Student: The target is deoxyribodipyrimidine photo-lyase from Pseudomonadota.

Target sequence: MKPLQLVWFKRDLRVYDHGALAEAARRGPVLPLYIAEPEYWSQPDASGRHWAFIAECLGELRTDLAALGQPLVIRVGEAVPVLGELLNRLPIQAVWSHEETGNGWTYARDIAVGDLLRTRGIPLH

Starting binder: NKFMLKKAKSILRSAAKMRKTVEANAGKIAEDDKDMLLKNVTKLQKLAKKAKAMAEAGDPGQAPATQKLFNKVVGTHIALKIAFNQVMNQ

In silico complex, binder last:
Amino acid sequence: MKPLQLVWFKRDLRVYDHGALAEAARRGPVLPLYIAEPEYWSQPDASGRHWAFIAECLGELRTDLAALGQPLVIRVGEAVPVLGELLNRLPIQAVWSHEETGNGWTYARDIAVGDLLRTRGIPLH
Amino acid sequence: NKFMLKKAKSILRSAAKMRKTVEANAGKIAEDDKDMLLKNVTKLQKLAKKAKAMAEAGDPGQAPATQKLFNKVVGTHIALKIAFNQVMNQ
């Protein structure tokens, strides 16, 4: 089985002009992933209207990815445990994501994911 | 307070409905997606029941902890609804 390129969609939920997705696809089969993170949505500034907009964007993203033969995988949980489980089960060669401007919570989460991947010897692009 | 109690009860009804829908459509969804949804419905129910019990107790010394748990319940509910909508509305 060919090694997988895991493309982790965070807030950039678009297929067109998505540099990480394009480069990952050149390197091998892509596993596109979105993680619905309970702690992100637990923050005081979270909005119900915001999640409805995200859901619409995910629907469009799922349609676009399916048309490319790369159906979106959706999981619920915190990023480190979710990614860790996928790394245990699947031959993932690299993880790809766009850096995004966020808040302190998202910066801490990105650091924790980076640490996981470093420990597992998996490059993060 | 009464608002938190009402919200926790509403979330429990939502969780029960999601479970029934997933189970009724189990043959139409991937096994990994079904397992992920059902696992998280169970987690949400457990959290919401705990929040409901804390709200019913009404201990003023526990009010910040009750609010923190309630926020976690709401956040978990939102995250689960996002995944549920995408899996069930392919």

All structures and binding outcomes here come from computational prediction, not from measurement.

Should I expect D32L+K81R+A83F to boost binding?

Tutor: No, a large decline is predicted. On the binder's second helix, L32 cannot keep D32's salt bridge to target R89, and D33 loses its bridge to target R75. On the third helix, R81 still lies against target W51, while F83 adds packing on target I74 and V76. The lost charge pairs may outweigh that packing.

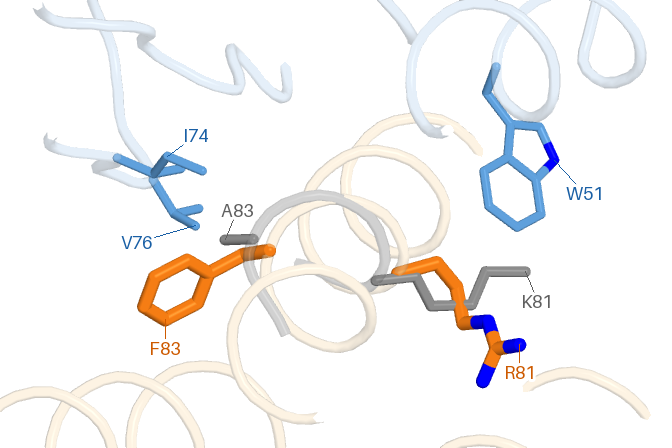
A83F and K81R near target W51, I74 and V76, with old side chains gray, new ones orange and target residues blue. These views use one predicted model apiece and draw its polar contacts as dashes; the text follows the consensus of the predictions, so the two can differ.

Student: Does M36F+G75T+I78D gain or lose affinity relative to the starting design?

Tutor: It loses a great deal of predicted affinity, and no reliable binding pose emerges. Binder M36 originally rests on target R75 and V76, and binder I78 on target W41 and W51. Putting aspartate against those tryptophans is a plausible cause, since burying a charge is costly, but the other replacements may contribute.

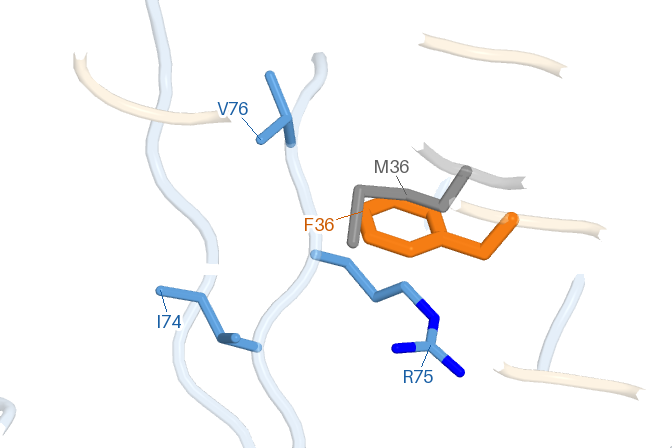
M36F beside target I74, R75 and V76.

Student: Does K72R+I78V+K81M favour or disfavour binding?

Tutor: It disfavours binding in the prediction. Binder R72 only grazes target S42, as the lysine does. Binder V78 keeps target W41 and W51 as partners, and M81 keeps W51, but binder N71 loses its backbone hydrogen bond with target S42. The smaller valine may cover the rings less fully.

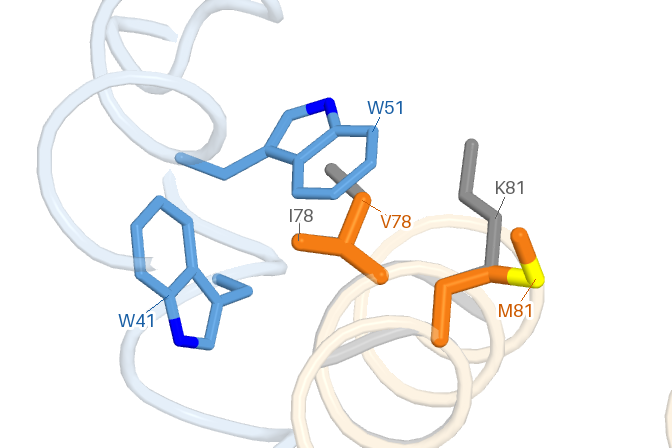
I78V and K81M with target W41 and W51.

Student: Should I expect a boost from T76V+L80D+A83S?

Tutor: No, expect a steep decline, with no trustworthy pose. The original contacts are faint: binder T76 brushes target P38, and binder L80 and A83 brush target V76, with A83 also near target I74. They explain little, though aspartate and serine may suit this nonpolar patch poorly.

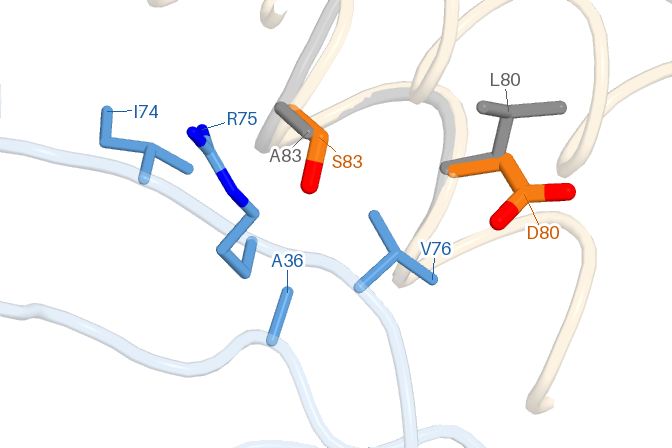
A83S and L80D laid onto the earlier design's pose, near target A36, I74, R75 and V76.

Student: Does D32Y+N71H+T76F gain or lose affinity?

Tutor: It is predicted to lose affinity. Binder Y32 gives up the salt bridge to target R89, instead packing and hydrogen bonding with target R75. Binder D33 loses its bridge to that arginine, and binder M36 leaves target R75 and V76. Binder F76 now packs on target P38, but H71 only skims target S42, without the hydrogen bond. The new aromatic contacts apparently do not repay the losses.

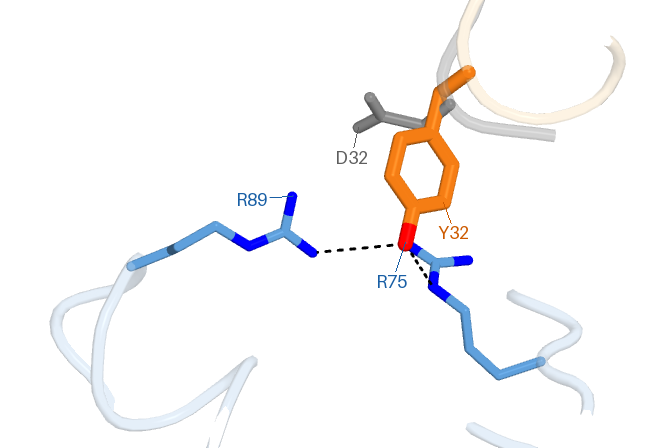
D32Y with target R75 and R89.

Student: Comment on whether M36W+G75Y+A79Y favours binding.

Tutor: It strongly disfavours predicted binding, and the binder cannot be placed with confidence. Binder G75 starts out close to target P38, W41 and S42, and binder A79 sits against target A36 and P38. Small residues let a helix approach closely, so these large rings probably crowd the interface.

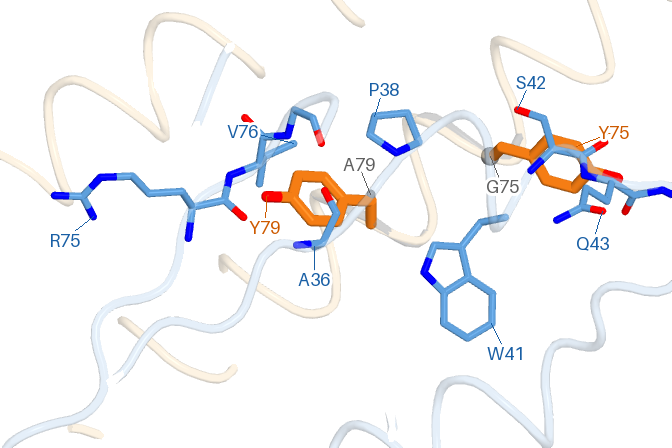
A79Y and G75Y laid onto the earlier design's pose, near target A36, P38, W41 and S42.

Student: Should I expect G75K+A79E+N85K to boost binding?

Tutor: No, a sharp decline is expected, again without a dependable pose. Those two small binder positions now carry long, charged side chains toward a largely nonpolar surface, which probably offers little room or compensation for lost water. Binder N85 has only a glancing contact with target W51 to lose.

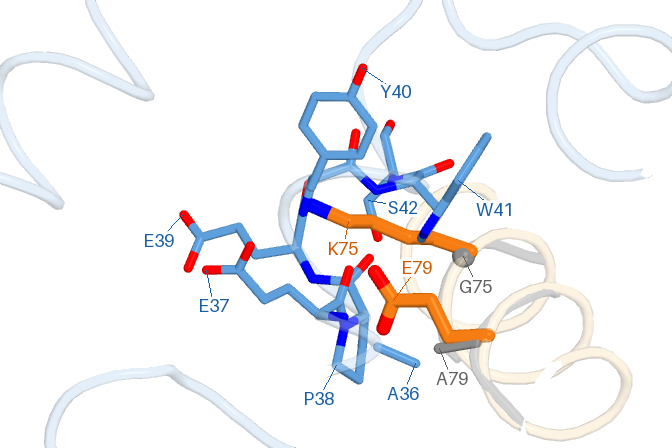
A79E and G75K laid onto the earlier design's pose, near target A36, P38, W41 and S42.

Student: Does N71G+A79F gain or lose affinity?

Tutor: It loses heavily in the prediction, and its pose is uncertain. Phenylalanine is nonpolar like binder A79, but likely too large for the spot against target A36 and P38. Glycine could also weaken the helix at binder position 71, which hydrogen bonds with target S42 in the starting design.

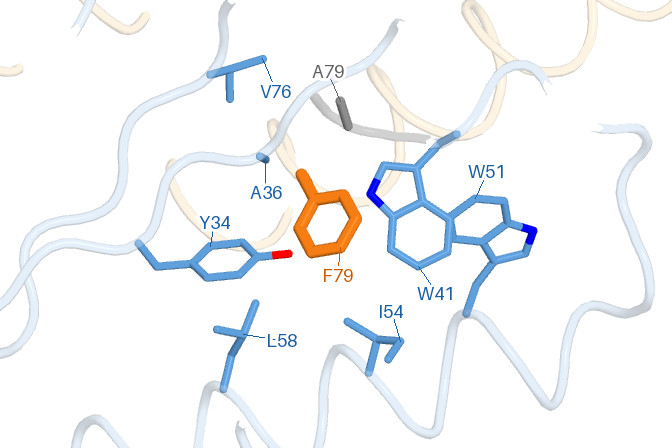
A79F among target Y34, A36, W41 and W51.

Student: Does G75M+I82L favour or disfavour binding?

Tutor: It disfavours modelled binding. Binder M75 packs on target P38 and W41. Binder L82 keeps target W51 but trades A36 and W41 for Y34, I54, A55 and L58. Binder T76, I78 and N85 also gain contacts, while N71 loses its hydrogen bond. The helix may be shifting to accommodate the replacements, and broader contact need not mean a better fit.

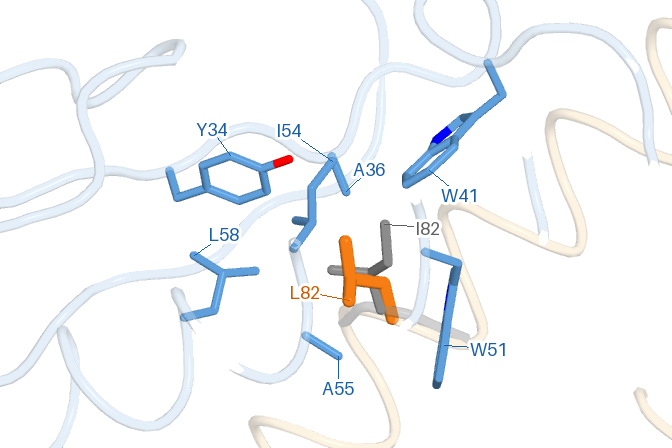
I82L among target Y34, A36, W41, W51, I54, A55 and L58.

Student: Should I expect a boost from N40D+K81D+I82L?

Tutor: No, expect a large decline. Binder D40 still meets target V76, and D81 target W51, but both put negative charge against nonpolar groups. Lysine's hydrocarbon stem probably suits the tryptophan better. Binder L82 exchanges target A36 for I54 and A55, and binder M36 moves from target V76 to I74.

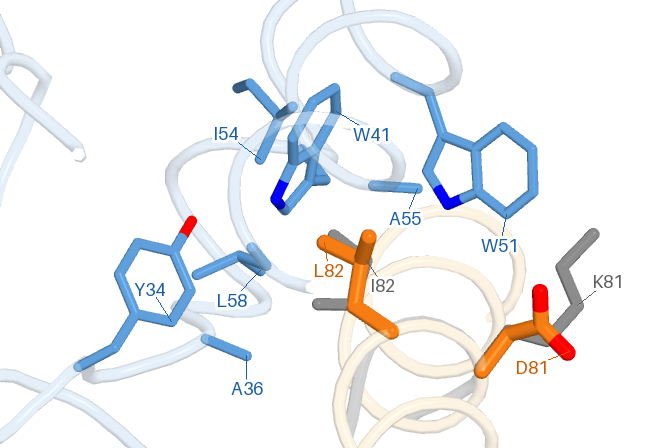
I82L and K81D near target A36, W41, W51, I54 and A55.

Student: Does V41I+Q86V gain or lose affinity?

Tutor: It gains predicted affinity and becomes the working design. Binder Q86 hydrogen bonds to the backbone of target A55 and packs on target L58 and I74. Valine drops that bond, keeps the packing and also meets target R62. Binder D33 gains a salt bridge to R62 and binder M36 reaches target I74, although N71's hydrogen bond goes. A compact nonpolar residue seems to suit position 86, but binder position 41, which has no lasting target contact, could help indirectly.

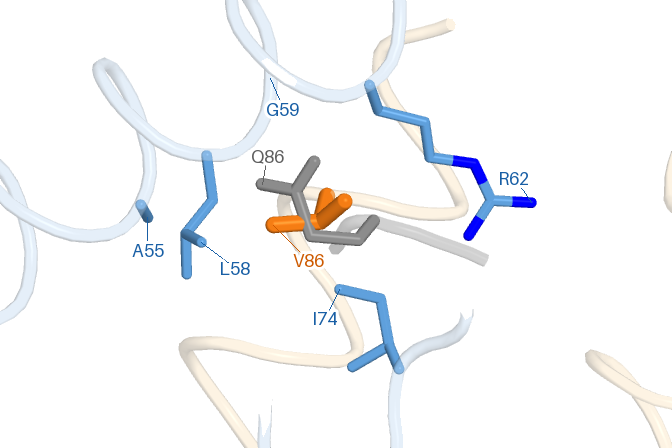
Q86V among target A55, L58, G59, R62 and I74.

Student: Does G27D+K68A favour or disfavour binding relative to the working design?

Tutor: It does neither, with predicted binding about the same. These positions, on the binder's first and third helices, have no persistent target contact before or after. The replacements are not carried forward.

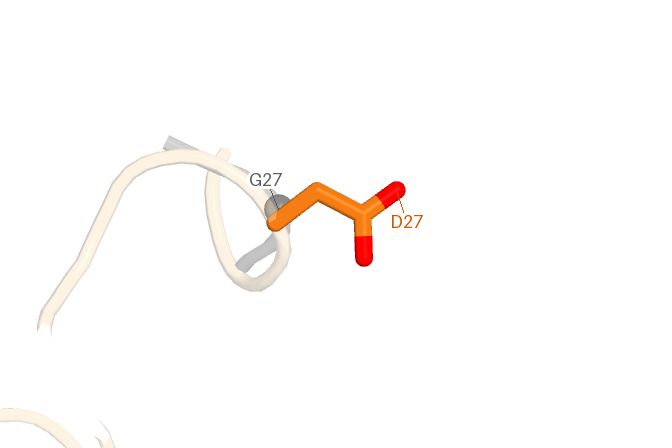
G27D, with no target residue close enough to be drawn.

Student: Should I expect D32Y+G75L+I78L to boost binding?

Tutor: No, a large drop is predicted. Binder Y32 loses the aspartate's now faint contact with target R75. Binder L75 packs on target P38, W41 and S42, and binder I82 reaches target I54. Binder L78 stays on target W41 but swaps packing on W51 for a backbone hydrogen bond. Filling the space above the glycine may disturb how the helix sits on the tryptophans.

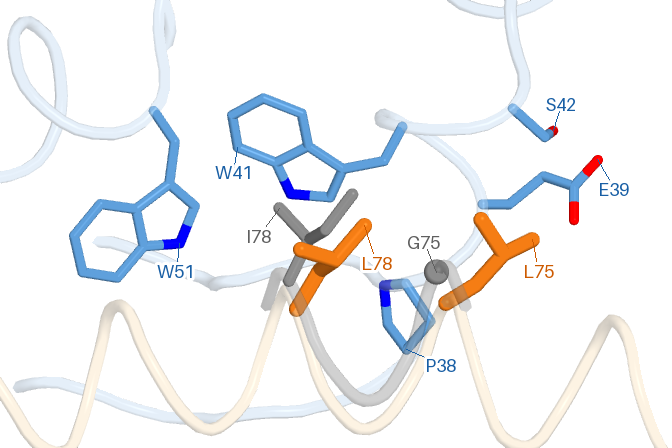
G75L and I78L near target P38, W41, S42 and W51.

Student: Does N40R+K81G gain or lose affinity?

Tutor: It loses much of its computed affinity. Binder R40 keeps packing on target V76 and adds a hydrogen bond to its backbone. However, binder G81 has no side chain to cover target W51, and binder M36 loses target I74. Baring the tryptophan and putting glycine within a helix could both be costly.

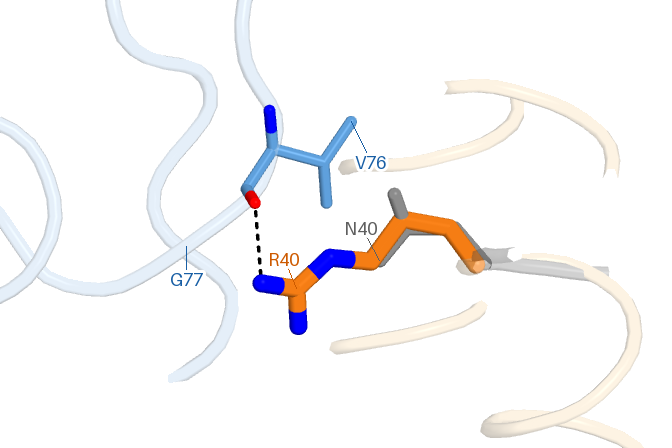
N40R beside target V76 and G77.

Student: Comment on whether A79D+K81R favours binding.

Tutor: It strongly disfavours predicted binding, leaving no credible pose. Arginine at binder position 81 still allows packing on target W51 in the first design, so suspicion falls on binder D79, which would press a charge against target A36 and P38.

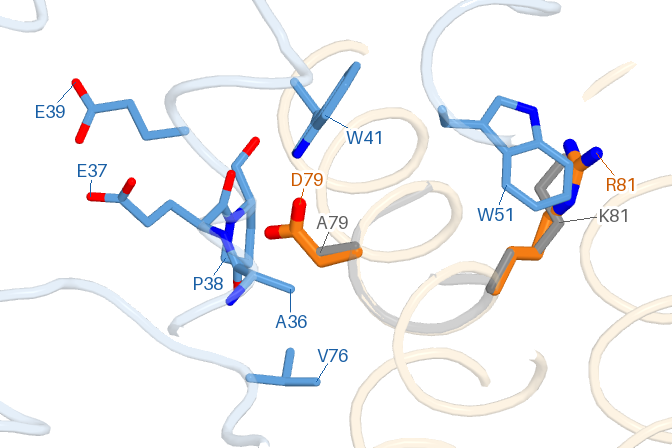
A79D and K81R laid onto the earlier design's pose, near target A36, P38, W41 and W51.

Student: Should I expect a boost from A30L+K39D+N71K?

Tutor: Yes, a boost is likely, and this becomes the working design. Binder L30, in a loop, newly brushes target R62, and binder V86 adds packing on target A55. Binder position 39 makes no stable target contact either way, and K71 grazes target S42 just as the asparagine does. These small differences do not clearly explain the gain.

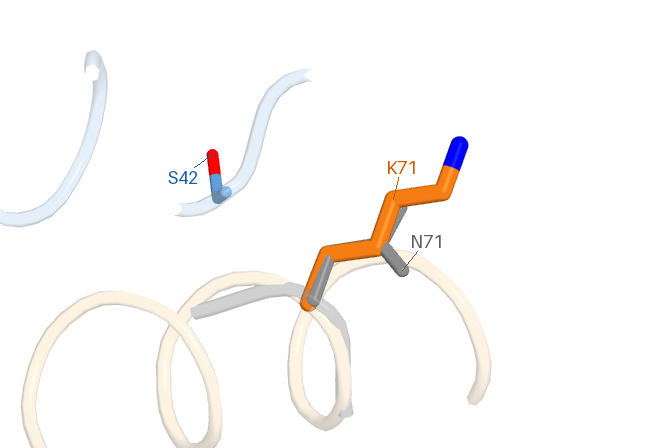
N71K near target S42.

Student: Does A79V+I82V gain or lose affinity?

Tutor: It is predicted to lose affinity. Binder V79 keeps target A36 and P38 and adds W41, whereas binder V82 keeps target W51 and A55 but loses W41. Binder K81 also comes off target W51. Moving bulk from position 82 to 79 seems to worsen the fit.

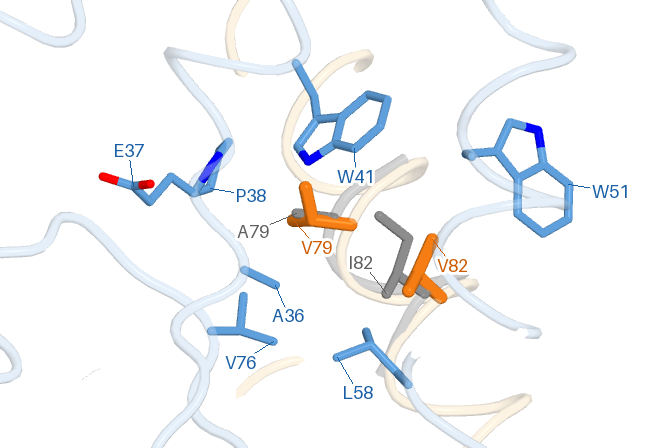
A79V and I82V near target A36, P38, W41 and W51.

Student: Which design is best overall?

Tutor: The one carrying A30L+K39D+V41I+N71K+Q86V. Its predicted binding is far better than the starting design's, and its interface is modelled with confidence.

Final binder: NKFMLKKAKSILRSAAKMRKTVEANAGKILEDDKDMLLDNITKLQKLAKKAKAMAEAGDPGQAPATQKLFKKVVGTHIALKIAFNVVMNQ

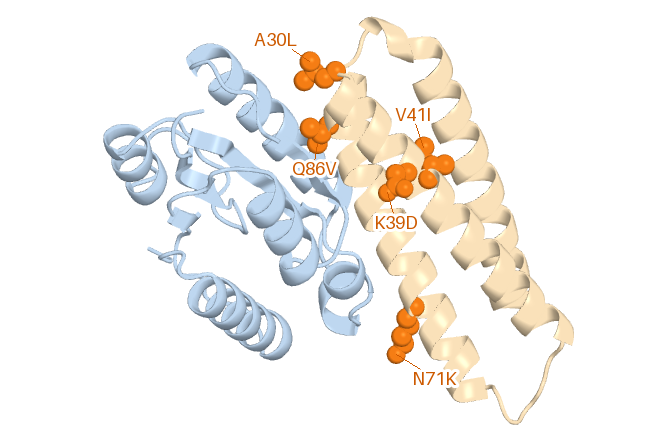
The whole final complex, with the target pale blue, the binder pale orange and side chains that differ from the start as orange spheres.

Student: What does this target want from a binder?

Tutor: The predictions favour a closely fitting, largely nonpolar face on the binder's third helix. Binder I78 and I82 cover target W41 and W51, and K81 lays its long side chain on W51. Binder G75 and A79 stay small near target P38, which binder T76 also meets. Compact V86 fits against target A55, L58 and I74, with binder Q90 on target R62.

On the second helix, they favour acidic D32 and D33, which end up paired with target R75 and R62 respectively. Binder M36 rests on target I74 and R75, and binder N40 on target V76.

They argue against bulk or charge at binder positions 75 and 79, acidic residues facing the tryptophans, shortening 78, 81 or 82, and giving up the charge at 32. Every design combines replacements, so these preferences are inferences, and added contacts alone are no assurance of better predicted binding.